# Designing a nanobody against a KTSC domain-containing protein

Target, a KTSC domain-containing protein: MDRTPVSSSNLRSVGYDPESQTLEIAFNSGGVYQYYDVPESVYRGLMNAASHGKYHARHIKDRFRYAKVG

Starting nanobody, numbered sequentially along its chain: QVQLQESGGGLVQAGGSLRLSCAASGGSISGYKVAWFRQAPGKAREFAAGITRSGSSTDYEDSVKGRFTISRDNAKNTMYLQMNSLKPEDTAVYYCAAIESTTDSTDFPQDFYDYWGKGTQVTVSS

In silico complex, binder last:
Amino acid sequence: MDRTPVSSSNLRSVGYDPESQTLEIAFNSGGVYQYYDVPESVYRGLMNAASHGKYHARHIKDRFRYAKVG
Amino acid sequence: QVQLQESGGGLVQAGGSLRLSCAASGGSISGYKVAWFRQAPGKAREFAAGITRSGSSTDYEDSVKGRFTISRDNAKNTMYLQMNSLKPEDTAVYYCAAIESTTDSTDFPQDFYDYWGKGTQVTVSS
């Protein structure tokens, strides 16, 4: 999945596929995760957030099923 | 901002015991799952022990089960790791880490942890 770099202490880049509703996050620590059944509004909220790491912690981390894919 | 500071590391003979403390400041730790990770020389940092935000459940790496006990005291904003029957292979830098969570889950990857201490050295001599 194509990802856009972000300025964050924790997150390196973020991608989203609206057809599959899959959010993909690469972390600065090296792991890559896909989150499933994620509404596009959540993706846009993440990308527009003042802190990407805090948005992930509060709205994504334990709200959606995920798998490590890299 | 939660800030974490480890203490209690040092040199101990094999078979001995140490108790590590992780003091939180800048905010309450009560909304966080907390864990200890360790990094042996030349190795990747790995999970050692974790405790849910309520303290209702604990989880341990297989090599430390029965020897290590994680606990927390939310009133003191502090987490502990009691390490008994220490072995030379327990030699590592021990990191305290915290992850904000809306559930009482223990199963979060290392990449998701929000706050990390700077580590405390534990050296177990043979």
């Amino acid at each position: 999945m194509d990802r856009t770099p972000v300025s964050s202490s924790n997150l390196r880049s973020v991608g989203y596929d609206p057809e599959s509703q899959t959010l993909e996050i690469a972390f600065n620590s090296g792991g890559v995760y896909q989150y499933y059944d994620v509404p596009e509004s959540v993706y846009r909220g993440l990308m527009n957030a003042a802190s990407h790491g805090k948005y992930h912690a509060r709205h994504i981390k334990d709200r959606f099923r995920y798998a490590k894919v890299g | 901002q939660v800030q974490l500071q480890e203490s209690g590391g040092g040199l101990v003979q094999a078979g001995g015991s140490l108790r590590l403390s992780c003091a939180a400041s800048g905010g309450s730790i009560s909304g966080y799952k907390v864990a200890w990770f360790r990094q042996a020389p030349g190795k990747a940092r790995e999970f050692a022990a974790g405790i849910t935000r309520s303290g209702s459940s604990t989880d341990y790496e297989d090599s430390v089960k029965g020897r290590f006990t994680i606990s927390r005291d939310n009133a003191k904003n502090t987490m502990y790791l009691q390490m008994n029957s220490l072995k030379p292979e327990d030699t590592a830098v021990y990191y305290c880490a915290a992850i904000e969570s809306t559930t009482d889950s223990t199963d979060f990857p290392q990449d998701f942890y929000d706050y990390w201490g700077k580590g405390t050295q534990v050296t177990v001599s043979s």

All structures and binding effects here are model predictions, not experimental findings.

## Design 1: S57→Y

What would you expect if S57→Y were applied to CDR2 of the starting binder?

Result: Expect stronger binding. Neither serine nor tyrosine makes steady contact with the target here, so the contacts do not directly explain the gain.

Elsewhere, binder I99 now packs against target A57 and binder E100 against target R58, while binder F108 leaves target K61 and D62, and binder P109 leaves target Y66. Binder K33 also ends up near the like charge of target K61. This design becomes the template, the best so far, on which the next change is made.

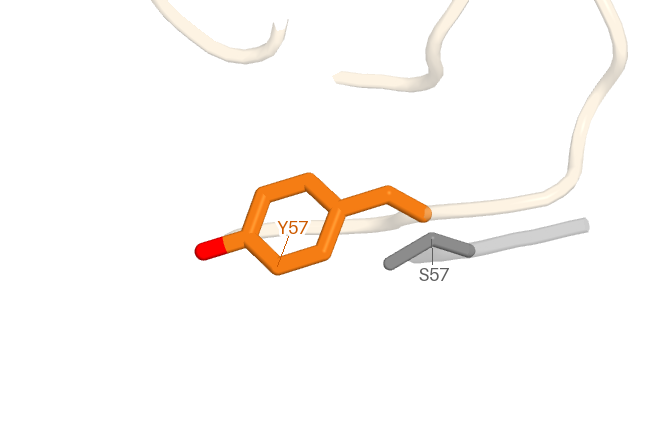
Binder S57→Y, with the old side chain gray and the new one orange; target residues, blue in close-ups, are too distant to be drawn here. The close-ups each come from a single predicted structure, whose polar contacts are dashed; the text counts only contacts that most of the models share.

## Design 2: K33→D

Would K33→D, in CDR1, strengthen the binder's grip on the target?

Result: Yes, it is predicted to strengthen binding. The binder's lysine holds a positive charge near target K61, whereas aspartate forms a salt bridge with it. Turning repulsion into attraction is the likely benefit. Binder S101 also gains a hydrogen bond to K61, although binder D107 stops packing against target Y66. D33 joins Y57 in the template.

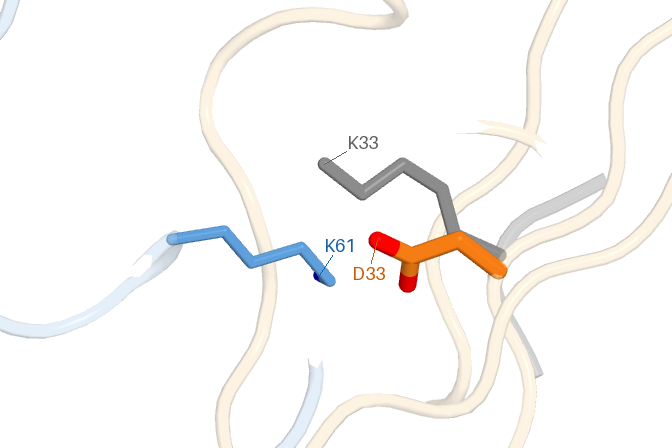
Binder K33→D beside target K61.

## Design 3: D111→N

For D111→N, in the binder's CDR3, which way does binding move?

Result: Sharply downward, in the prediction. In the template, D111 packs against target F27 and Y33, hydrogen-bonds to target S29 and Y33, and forms a salt bridge with target K68. With asparagine, the model cannot place the binder reliably.

Asparagine is nearly the same size but has no charge, and it replaces an accepting oxygen with a donor group. This suggests that the site needs the carboxylate itself. D111 stays.

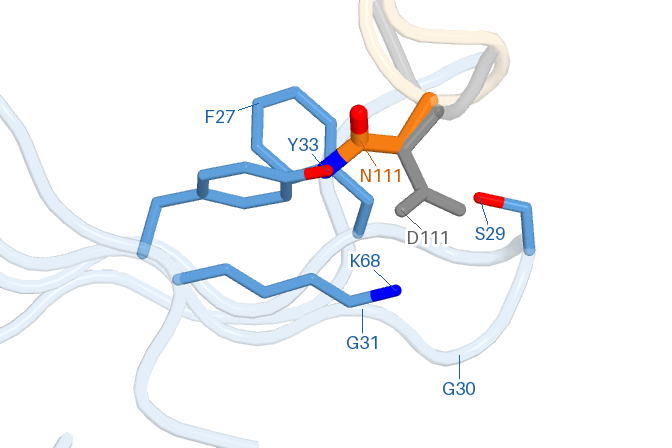
Binder D111→N, laid onto the template's pose, with target F27, S29, Y33 and K68.

## Design 4: D111→F

What is your best estimate: does D111→F in the binder strengthen, weaken or preserve binding?

Result: It weakens it greatly, by this estimate, and no trustworthy pose emerges. A ring might seem suited to target F27 and Y33, but phenylalanine cannot reproduce the aspartate's hydrogen bonds or its salt bridge to target K68. As with asparagine, losing the carboxylate is a plausible cause, perhaps compounded here by bulk.

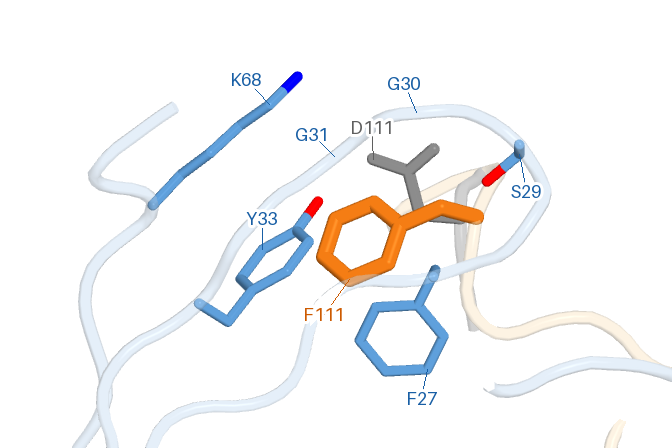
Binder D111→F, laid onto the template's pose, with target F27, S29, Y33 and K68.

## Design 5: F112→L

If F112→L, in CDR3, were the only difference from the template, would binding remain the same?

Result: No, it is predicted to fall steeply. Binder F112 nestles among target F27, Y33, Y35, H56, K61 and Y66, and its backbone hydrogen-bonds to target N10. The leucine design has no dependable pose. Leucine is hydrophobic too, but it is smaller and lacks a flat ring, so it probably fills this largely aromatic pocket poorly. F112 is kept.

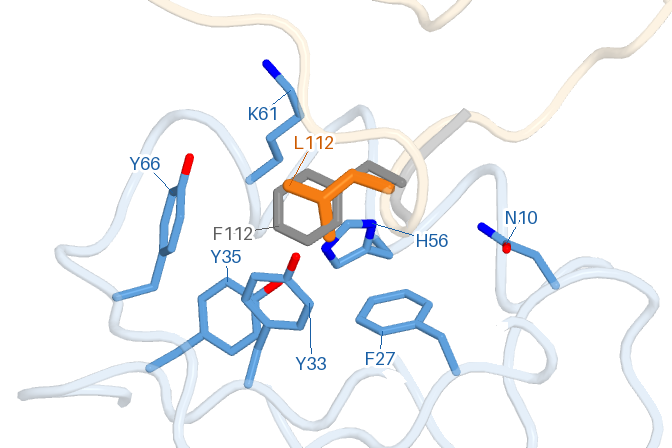
Binder F112→L among target N10, F27, Y33, Y35, H56, K61 and Y66.

## Design 6: S101→Y

Is S101→Y, in the binder's CDR3, affinity-enhancing, affinity-reducing or neutral?

Result: Strongly affinity-reducing, as modelled. The serine hydrogen-bonds to target K61 and D62, while tyrosine leaves the binder's placement uncertain. Both have a hydroxyl, but tyrosine carries it far from the backbone on a bulky ring, which probably cannot fit so close to the target's helix. The template keeps serine.

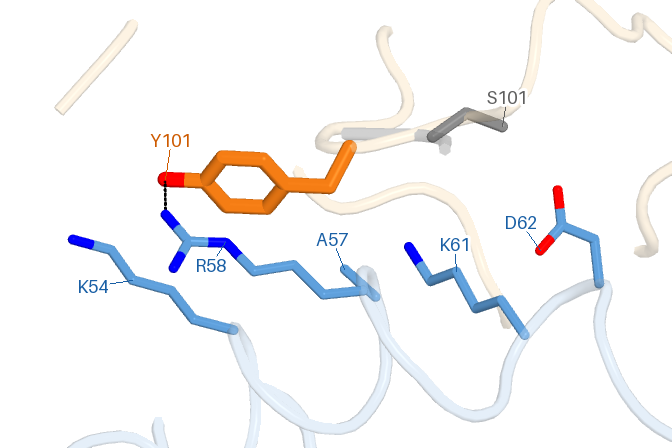
Binder S101→Y near target K54, A57, R58, K61 and D62.

## Design 7: G31→N

What would you expect from G31→N in the binder's CDR1?

Result: Expect roughly unchanged binding. Neither the glycine nor the asparagine has lasting contact with the target, so the added amide apparently has nothing to offer there. The change is not carried forward.

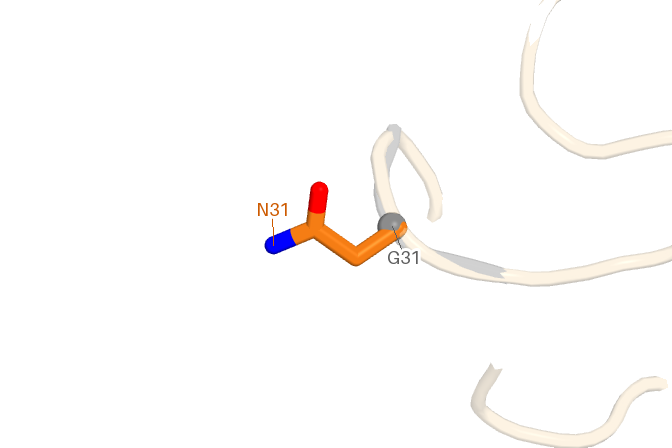
Binder G31→N, with no target residue near enough to be drawn.

## Design 8: I99→H

Would I99→H, in CDR3, tighten the binder's hold?

Result: No, it is predicted to weaken it considerably. Binder I99 packs against target A57 and K61, and with histidine the model settles on no reliable arrangement. Alanine's methyl group and lysine's hydrocarbon stem can offer a small nonpolar patch, which probably suits isoleucine better than a polar ring. I99 remains.

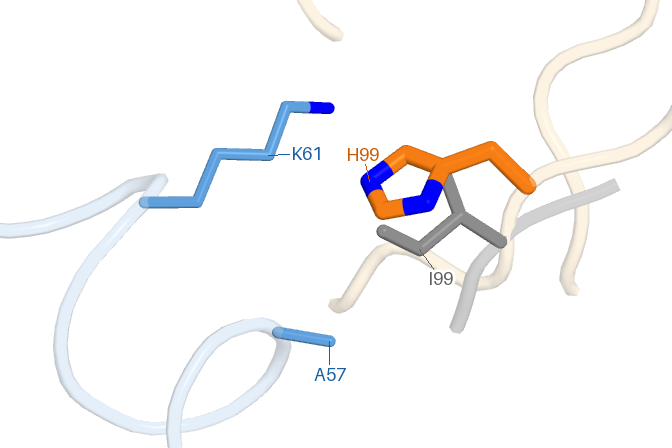
Binder I99→H beside target A57 and K61.

## Design 9: S105→D

In which direction, if any, does S105→D in the binder's CDR3 shift binding?

Result: Downward: predicted binding deteriorates. Binder S105 hydrogen-bonds to target K61 and D62. Aspartate gives up those bonds and sets a negative charge near D62, and binder S101 also loses its bond to K61.

An acid helps near K61 at binder position 33, but here repulsion from D62 seems to prevail. A neutral hydroxyl can partner either charge, and the template retains it.

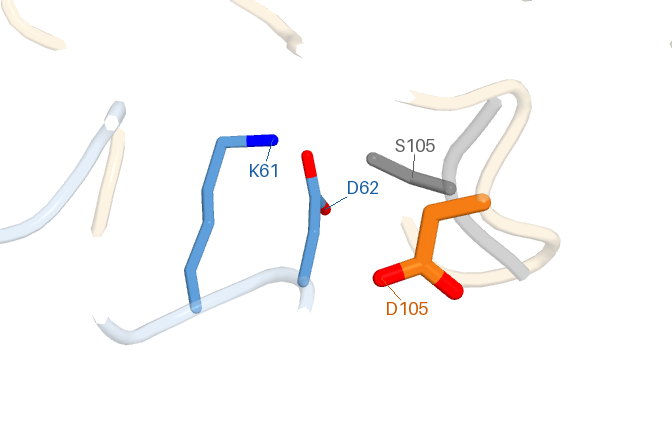
Binder S105→D beside target K61 and D62.

## Design 10: F112→V

Would you estimate that F112→V in the binder strengthens, weakens or preserves binding?

Result: It weakens it severely, by this estimate. The model finds no convincing pose. Valine is shorter even than leucine and presumably leaves much of the pocket around target F27, Y33, Y35 and Y66 empty. Hydrophobic character alone appears insufficient, and phenylalanine stays.

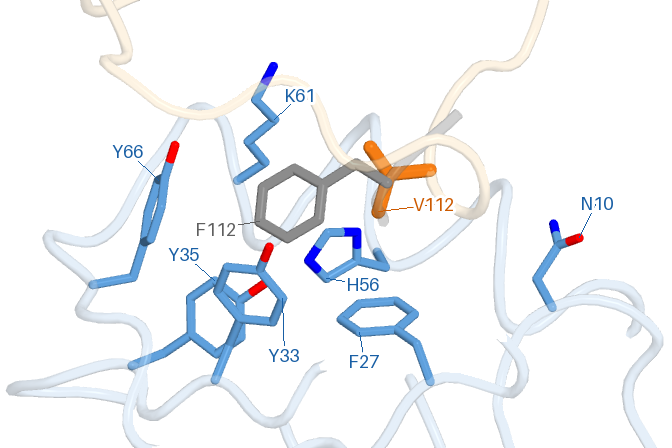
Binder F112→V among target F27, Y33, Y35, H56, K61 and Y66.

## Design 11: I99→Q

If the binder differed from the template only by I99→Q, would binding stay the same?

Result: No, the model predicts a large decrease. Glutamine still packs against target K61 but loses isoleucine's contact with target A57. The backbone hydrogen bond from binder F112 to target N10 also disappears. Together with the histidine design, this suggests that position 99 needs a nonpolar side chain shaped to cover A57. The change is dropped.

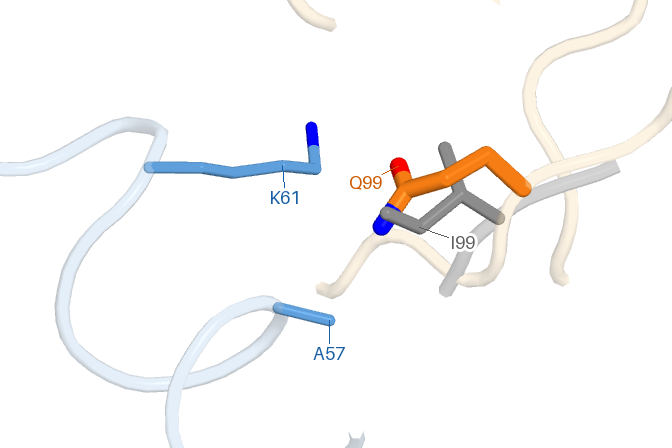
Binder I99→Q beside target A57 and K61.

## Design 12: D114→M

How would you classify D114→M, in the binder's CDR3: affinity-enhancing, affinity-reducing or neutral?

Result: Strongly affinity-enhancing, as modelled. In the template, D114 hydrogen-bonds to target N10. Methionine instead packs against G53 and K54 in the target's helix, and binder F112 loses its backbone bond to N10.

Glycine leaves the helix surface open, and a flexible nonpolar side chain can lie across it and the neighboring lysine's stem. That packing apparently outweighs the lost bonds. The design with Y57, D33 and M114 becomes the template.

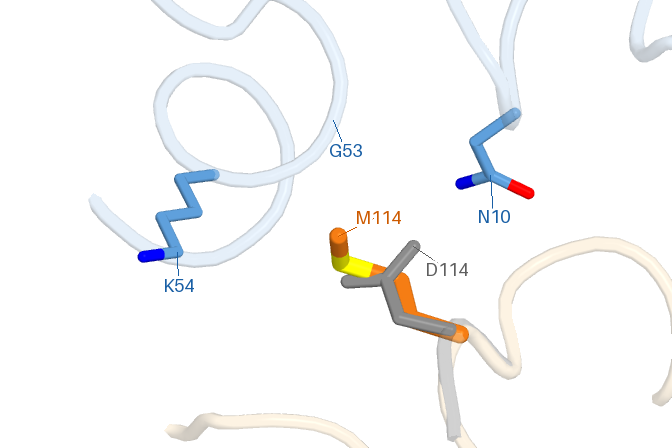
Binder D114→M with target N10, G53 and K54.

## Design 13: F112→D

What would you expect if F112→D were applied to this template?

Result: Expect much weaker binding. Binder F112 now packs against target F27, Y33, H56, K61 and Y66, whereas the aspartate design cannot be positioned with confidence. Although K61 offers an opposite charge, removing the ring and putting a carboxylate among aromatic side chains probably costs far more than any attraction repays. F112 is retained.

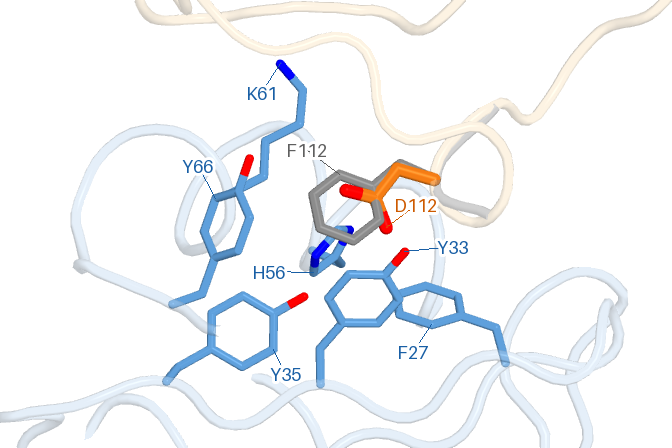
Binder F112→D, laid onto the template's pose, among target F27, Y33, Y35, H56, K61 and Y66.

## Design 14: S101→R

Would S101→R strengthen the binder's grip?

Result: No, the predicted grip is far weaker. Arginine trades serine's hydrogen bonds to target K61 and D62 for a salt bridge with D62, bringing its positive charge close to K61. Binder D33 loses its salt bridge to K61, and binder S105 its hydrogen bond to D62. A new bond from binder D111 to the backbone of target G31 evidently does not compensate.

Like tyrosine, arginine may simply be too large for this polar network, with repulsion adding to the cost. S101 stays.

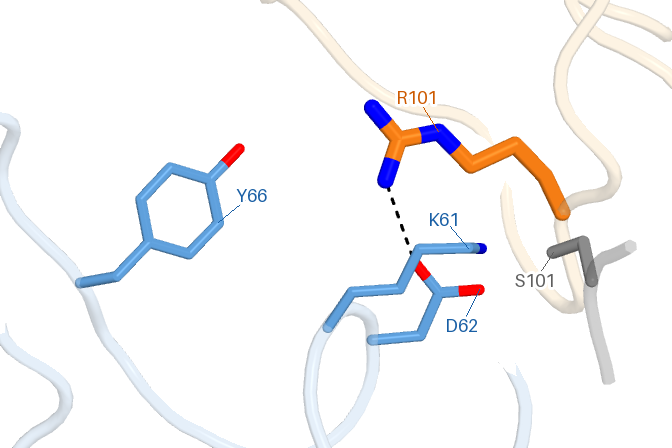
Binder S101→R near target K61, D62 and Y66.

## Design 15: T103→S

Which way, if either, does T103→S in the binder's CDR3 move binding?

Result: No clear change is predicted. Threonine and serine both only graze target D62. The hydroxyl is preserved, and the missing methyl group seems to contribute little. The template keeps threonine.

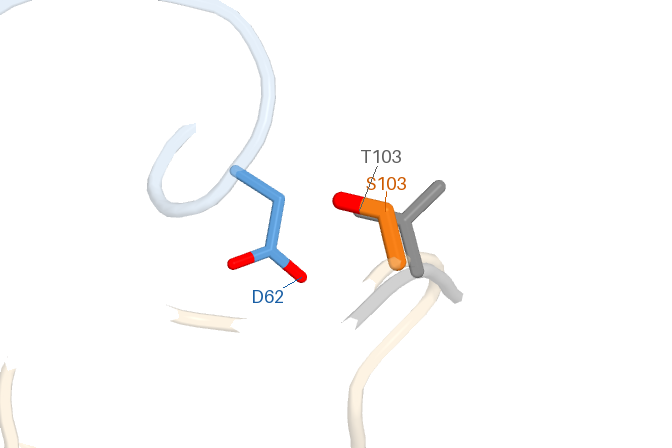
Binder T103→S near target D62.

## Design 16: F112→Q

By your best estimate, does F112→Q in the binder strengthen, weaken or preserve binding?

Result: It weakens it markedly, by this estimate. Glutamine still packs against target F27, Y33 and H56, and adds a hydrogen bond to target Y35 and a backbone bond to target N10. However, it lacks phenylalanine's packing against target K61 and Y66. Binder D111 moves off target F27 toward target S29 and G31, and binder S101 loses its bond to K61.

As with the other replacements here, the likely problem is a pocket left without its ring. The change is not kept.

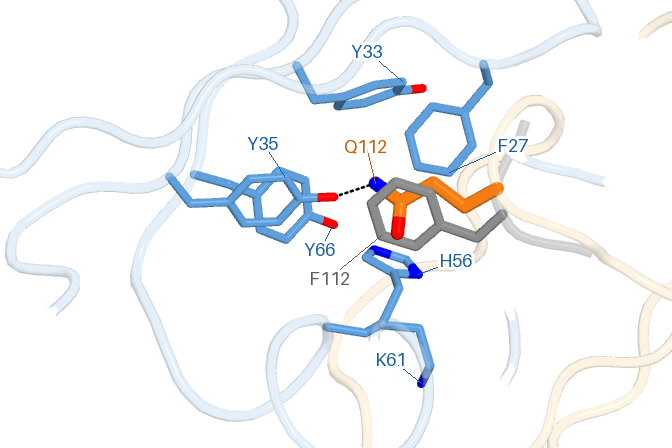
Binder F112→Q among target F27, Y33, Y35, H56, K61 and Y66.

## What this target wants from a binder

Design 12, carrying K33→D, S57→Y and D114→M, is the best overall. It has a confidently modelled interface and far stronger predicted binding than the start.

Final sequence: QVQLQESGGGLVQAGGSLRLSCAASGGSISGYDVAWFRQAPGKAREFAAGITRSGSYTDYEDSVKGRFTISRDNAKNTMYLQMNSLKPEDTAVYYCAAIESTTDSTDFPQDFYMYWGKGTQVTVSS

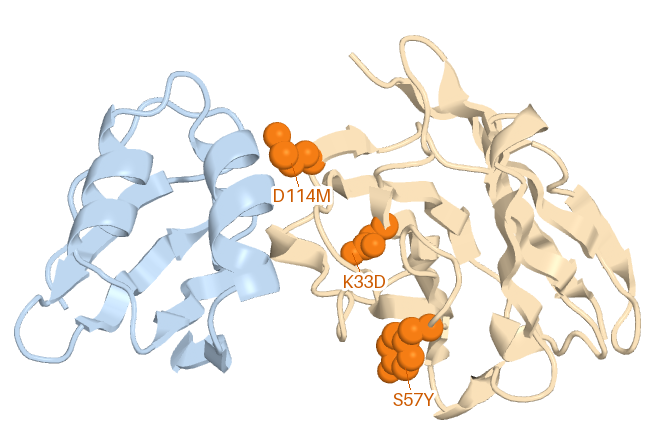
The final complex, with the target pale blue, the binder pale orange and the side chains that differ from the start as orange spheres.

The predictions favor an interface carried mainly by CDR3. They call for phenylalanine at binder position 112, in the pocket formed by target F27, Y33, H56, K61 and Y66, and aspartate at 111, facing target S29, Y33 and K68.

Along the target's helical face, they favor nonpolar side chains at binder 99, against A57 and K61, and at 114, against G53 and K54. Small, neutral serines at binder 101 and 105 suit the K61 and D62 pair, while an acid at binder 33 complements K61. Binder E100 forms a salt bridge with target R58 but goes untested, and the benefit of binder Y57 remains unexplained.

The predictions argue against removing the binder's ring at 112 or its charge at 111, and against polar side chains at 99, bulk at 101, or like charges beside target K61 or D62.